# Side-chain changes in a minibinder against a Lentisphaerota 8-oxo-dGTP diphosphatase

An arginine on a strand of the target marked the binding site, offering a positive charge, hydrogen-bond donors and a long stem to pack against. The target was the 8-oxo-dGTP diphosphatase of a Lentisphaerota bacterium, and the binder was a 75-residue miniprotein. All structures and binding effects described here were predicted by computation; none was measured in a laboratory.

Target sequence: MKQQIIDVVAAVIYDCGGRILACQRPQGKPLAGFWEFPGGKVEPGESLGRALQRELQEELALQVTVLDEIYQLTVNTADGNRLLLHFIRALKQPGSEPVSCENQHFQWQAINQLETLDWLESDKEFVRYLMQPYRG

Starting binder sequence: SREAIENLADHARAYLGEEAGDLTDETLRPNARFFFMEAAPLRSAQLFDDLVDILAEAYGEEQRERIEAEAERFQ

In the starting model, the binder's first helix ran past target residues Thr65, Val66, Leu67 and Leu91 toward the loop residues Cys16 and Pro94. The second helix reached from target Asp15, Cys16 and Leu91 to Asp68 and the arginine, Arg89. Each mutant carried one binder mutation and was compared with the parent sequence, meaning the best design up to that point.

## The Pro94 loop and the Leu91 patch

The p.Ala14Leu mutant, in the first helix, was favored by the calculation. Alanine had only grazed target Pro94, whereas leucine packed against both Pro94 and Gln93. The longer nonpolar side chain probably covered loop surface that a methyl group could not reach. This mutant became the parent sequence.

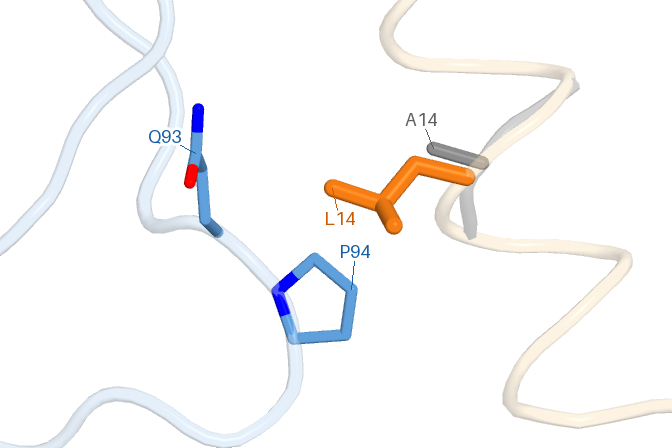
The p.Ala14Leu site with target Gln93 and Pro94; in the close-ups, the old side chain is gray, the new one orange and target residues blue. Dashes in these pictures mark polar contacts in a single prediction; the description keeps to bonds found in a majority of the models.

With p.Phe34Leu, in the second helix, predicted affinity fell sharply. Phenylalanine had rested against target Cys16 and Leu91, but leucine retained only Cys16. A broad aromatic ring appeared to span this patch in a way that the smaller side chain could not, so Phe34 was kept.

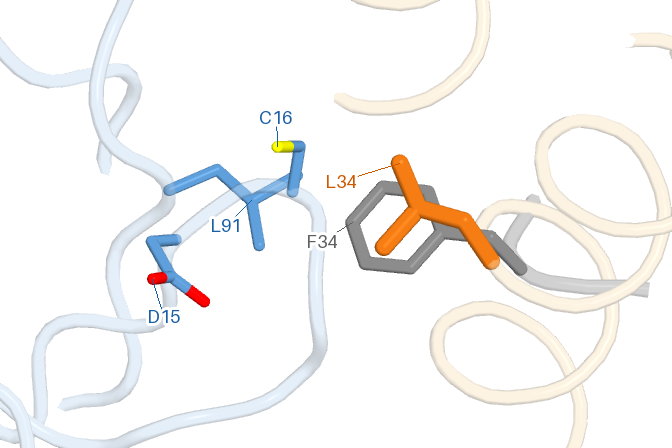
The p.Phe34Leu site with target Asp15, Cys16 and Leu91.

The p.Leu8Glu mutant, in the first helix, was strongly disfavored by the calculation. Leucine had made only slight contact with target Leu67 and Leu91, and the mutant could not be placed on the target with confidence. A carboxylate may have been costly beside these nonpolar residues, or leucine may have supported the binder's own fold. Leu8 remained.

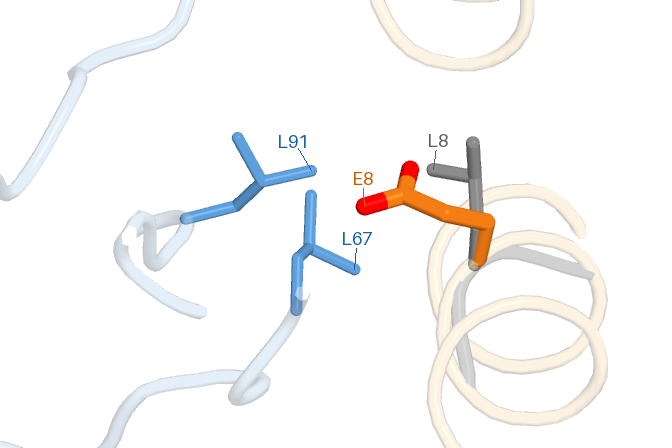
The p.Leu8Glu mutant laid onto the parent's pose, with target Leu67 and Leu91.

After p.Tyr15Gln, also in the first helix, predicted affinity was essentially unchanged. Tyrosine had packed against target Cys16 and Pro94, while glutamine merely brushed them. The ring's contacts therefore seemed to contribute little overall. With no clear gain, the parent sequence kept Tyr15.

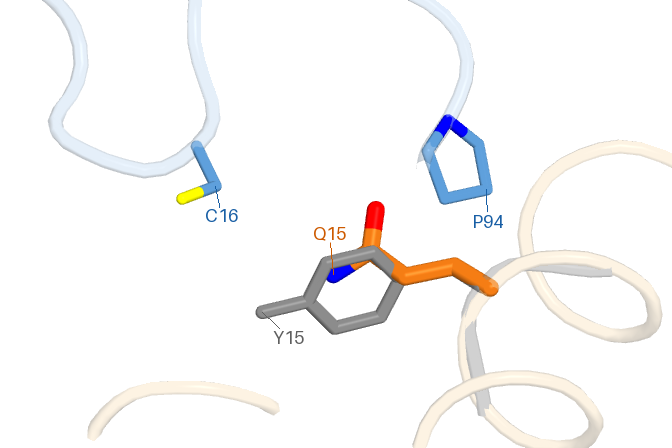
The p.Tyr15Gln site with target Cys16 and Pro94.

## The two helices and their margins

The p.Ala40Arg mutant, in the second helix, was expected to be a much weaker binder. Alanine had no persistent contact with the target, and the arginine variant yielded no reliable binding pose. Lost contacts could not account for this result, although a long, charged side chain may have been hard to accommodate there. The mutation was discarded.

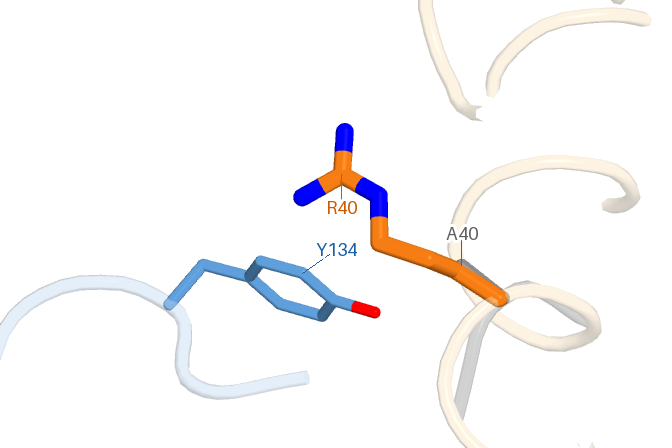
The p.Ala40Arg mutant laid onto the parent's pose, with target Tyr134.

For p.Glu18Trp, in the first helix, predicted affinity dropped steeply. Glutamate had lain against target Pro94, but with tryptophan the binder's placement became uncertain. Aromatic rings often stack well on proline, yet this bulky one may not have fitted, or the helix may have needed a polar residue there. Glu18 was retained.

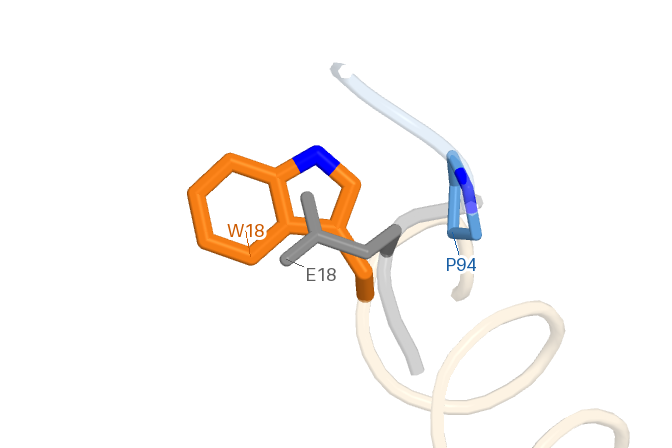
The p.Glu18Trp mutant laid onto the parent's pose, with target Pro94.

The calculation strongly disfavored p.Pro41Phe, in the second helix. Proline had touched target Arg89 only lightly, and no dependable pose emerged for the mutant. Because proline restricts the backbone, its role may have been to shape this part of the helix; crowding by the phenyl ring was another possibility. Pro41 stayed in place.

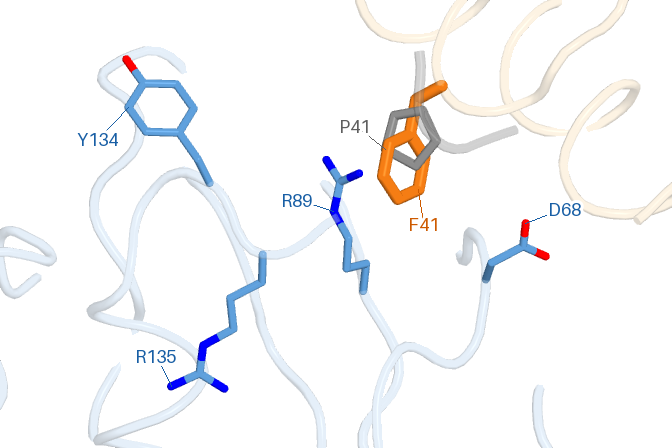
The p.Pro41Phe site with target Asp68, Arg89, Tyr134 and Arg135.

With p.His11Phe, in the first helix, the modelled interface deteriorated markedly. Histidine had formed a hydrogen bond to target Thr65 and packed against Thr65, Leu91 and Gln93. Phenylalanine still met Thr65 and Leu91, but the hydrogen bond and the Gln93 contact disappeared, and the binder shifted on the target. A ring with polar nitrogens thus seemed to help set the binder's position, and His11 was kept.

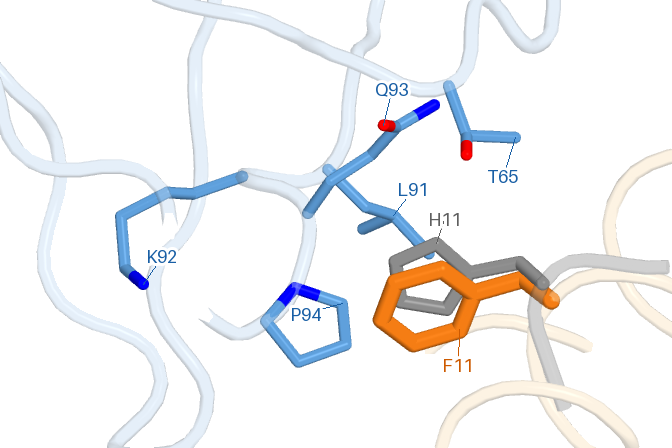
The p.His11Phe site with target Thr65, Leu91, Lys92, Gln93 and Pro94.

The p.Arg43Val mutant, in the loop after the second helix, was expected to bind far more weakly. Arginine had made no lasting contact with the target, yet the valine variant lacked a trustworthy pose. The contacts offered no explanation, though a change in the loop's conformation was conceivable. The parent sequence was unchanged.

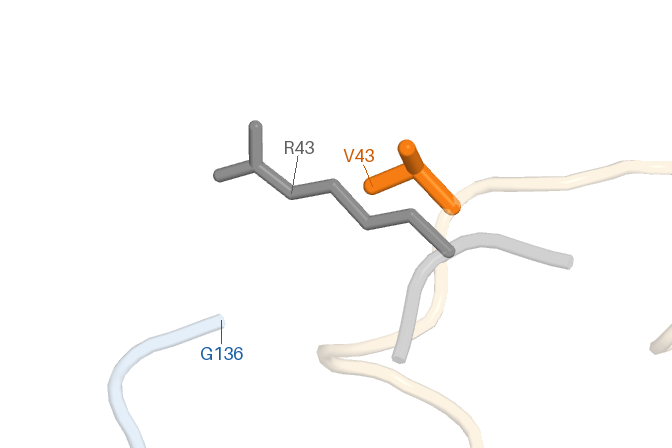
The p.Arg43Val mutant laid onto the parent's pose, with target Gly136.

## The surface around Arg89 and Asp68

Predicted affinity fell substantially with p.Glu38Trp, in the second helix. Glutamate had formed a salt bridge and a backbone hydrogen bond with target Arg89 while packing on Leu91. Tryptophan lay against Tyr14, Arg89 and Leu91 but made neither polar interaction. Its large, rigid ring may have kept the binder's backbone from settling against Arg89. The mutation was not carried forward.

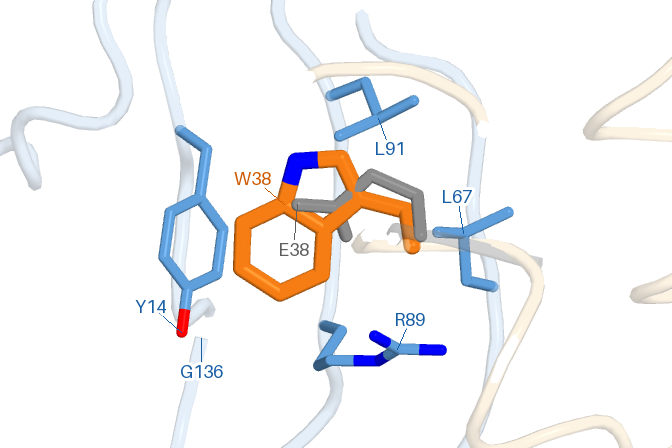
The p.Glu38Trp site with target Tyr14, Leu67, Arg89, Leu91 and Gly136.

For p.Leu42Ile, at the end of the second helix, the modelled interface deteriorated greatly. Leucine had packed against target Asp68, whereas isoleucine only skimmed Asp68 and Arg89. Binder Pro41 settled onto Arg89, but in the first helix Tyr15 lost its packing on target Cys16, as did Glu18 on Pro94. Branching close to the backbone may have altered how the whole binder sat, and Leu42 was kept.

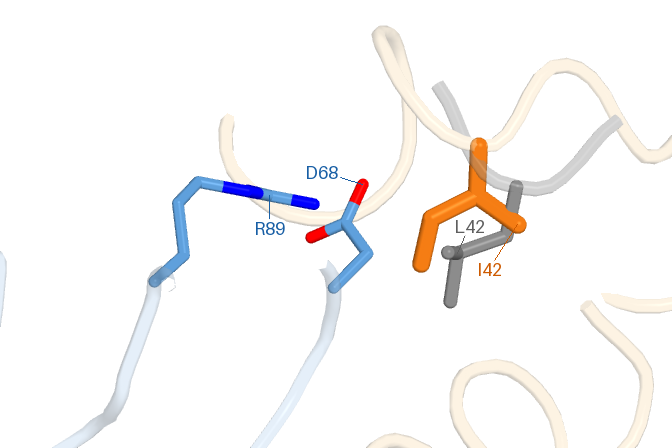
The p.Leu42Ile site with target Asp68 and Arg89.

At the same position, p.Leu42Gly was heavily disfavored by the calculation. Glycine left no side chain to meet target Asp68, and the complex could not be modelled with confidence. Both the missing bulk and a more flexible backbone could have contributed. This mutant was also set aside.

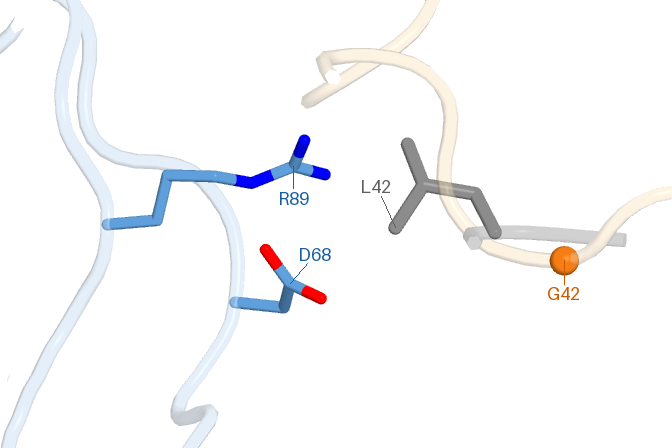
The p.Leu42Gly mutant laid onto the parent's pose, with target Asp68 and Arg89.

The p.Leu42Phe mutant was expected to bind about as well as the parent sequence. Phenylalanine preserved the packing on target Asp68 and extended it to Arg89. Binder Leu8 also came to pack on target Leu67, and Glu38 on Tyr14, without net benefit. The position appeared to accept a sizeable nonpolar side chain that did not branch at its first carbon. Leu42 was retained.

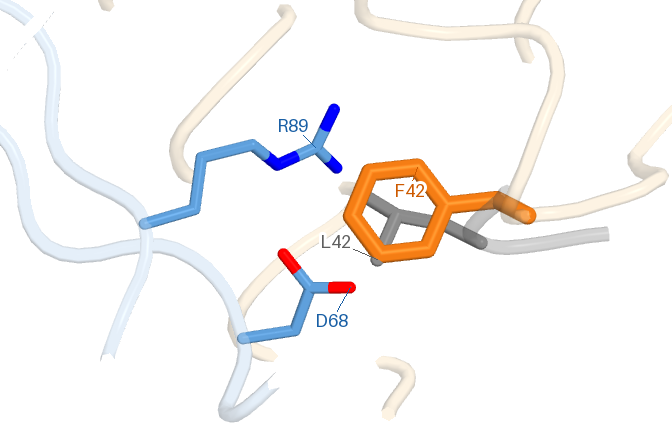
The p.Leu42Phe site with target Asp68 and Arg89.

Predicted affinity fell with p.Ala40Tyr, in the second helix. Tyrosine reached target Tyr134, where alanine had had no regular partner, so the added contact did not explain the decline. Together with the larger loss for arginine, this suggested that a small residue suited the position. Ala40 remained.

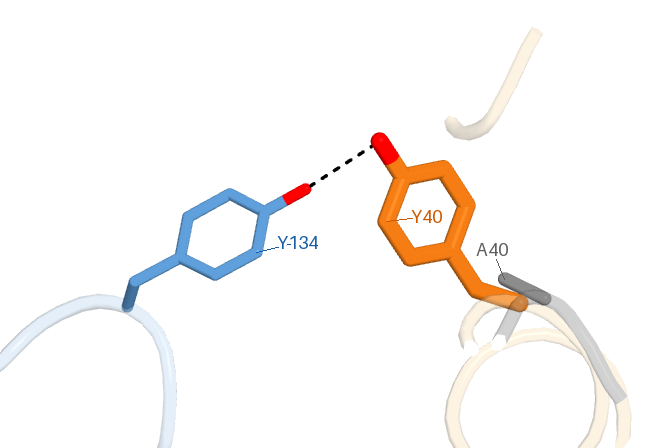
The p.Ala40Tyr site with target Tyr134.

## Hydrogen-bonding positions along the target's strands

The p.Asn7Lys mutant, in the first helix, was expected to be a far weaker binder. Asparagine had formed a hydrogen bond to the backbone of target Val66, and the lysine variant gave no convincing pose. A short amide pairs well with exposed strand backbone, and a long, flexible amine probably could not reproduce that geometry. Asn7 was kept.

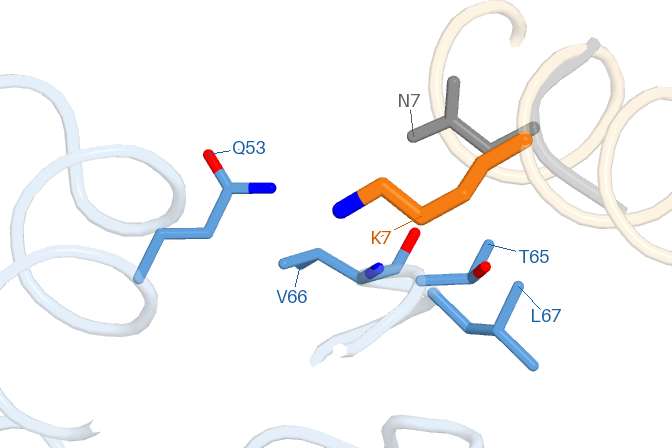
The p.Asn7Lys mutant laid onto the parent's pose, with target Gln53, Thr65, Val66 and Leu67.

With p.Glu38Ser, in the second helix, the modelled interface improved. Serine gave up the salt bridge to target Arg89 and the packing on Leu91, but preserved the backbone hydrogen bond to Arg89. The contacts alone did not explain the gain; possibly, holding a carboxylate beside Leu91 had cost more than the salt bridge returned. Loss of that bridge was therefore unlikely to explain the tryptophan result by itself. The parent sequence now carried Leu14 and Ser38.

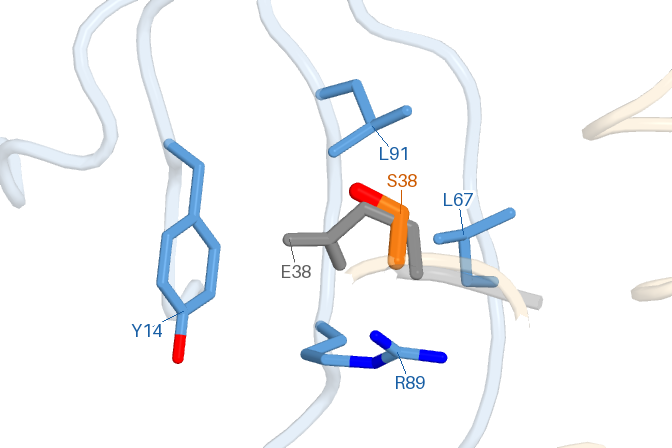
The p.Glu38Ser site with target Tyr14, Leu67, Arg89 and Leu91.

With p.Ser38Met, at the same position, predicted affinity rose. Methionine maintained the backbone hydrogen bond to target Arg89 and added packing against Tyr14 and Leu91. Elsewhere, binder Phe34 gained contact with target Tyr14 and Gly18, and Ala4 with Asp68. A flexible, nonpolar side chain apparently filled the space without disturbing the backbone, as tryptophan may have done. Met38 was carried forward.

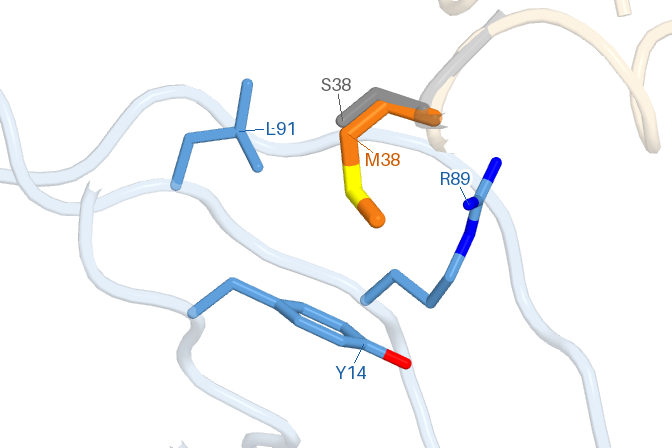
The p.Ser38Met site with target Tyr14, Arg89 and Leu91.

## The interface as a whole

The best design was p.Ala14Leu + p.Glu38Met relative to the starting sequence. It was expected to be a much stronger binder than the starting design, and its interface was modelled with confidence.

Final binder sequence: SREAIENLADHARLYLGEEAGDLTDETLRPNARFFFMMAAPLRSAQLFDDLVDILAEAYGEEQRERIEAEAERFQ

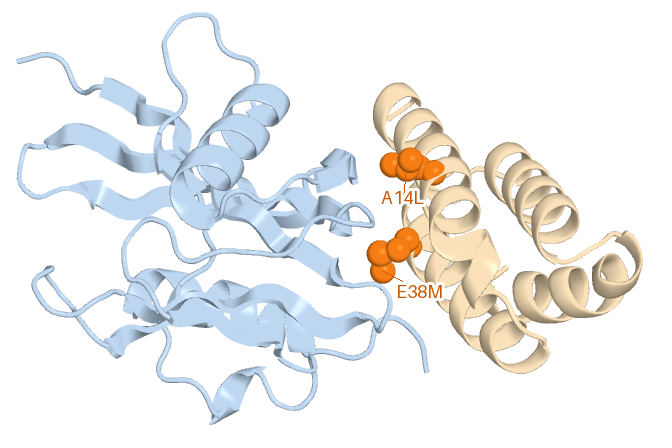
The whole final complex, with the target pale blue, the binder pale orange and the side chains that differ from the start shown as orange spheres.

For this target, the predictions favored nonpolar cover around Leu91, flanked by well-placed hydrogen bonds. On the binder's first helix, that meant a short amide at position 7 for the target's Val66 backbone, a polar ring at 11 for Thr65, and leucines at 8 and 14, the latter against Pro94. On the second helix, it meant an aromatic ring at 34 spanning target Cys16 and Leu91, and a flexible nonpolar side chain at 38 against Tyr14 and Leu91. At position 38, the preferred variants kept the backbone hydrogen bond to Arg89 and did without the salt bridge. Leucine or phenylalanine served at 42 against target Asp68, and position 15 tolerated glutamine.

The predictions argued against tryptophan at 18 or 38, large side chains at 40, isoleucine or glycine at 42, and the charges tried at 7 and 8. They also favored keeping the binder's Pro41 and Arg43, which appeared to matter more than their contacts suggested. Extra contact did not by itself raise predicted affinity: the gains came at positions 14 and 38, from uncharged side chains that left the hydrogen bonds intact.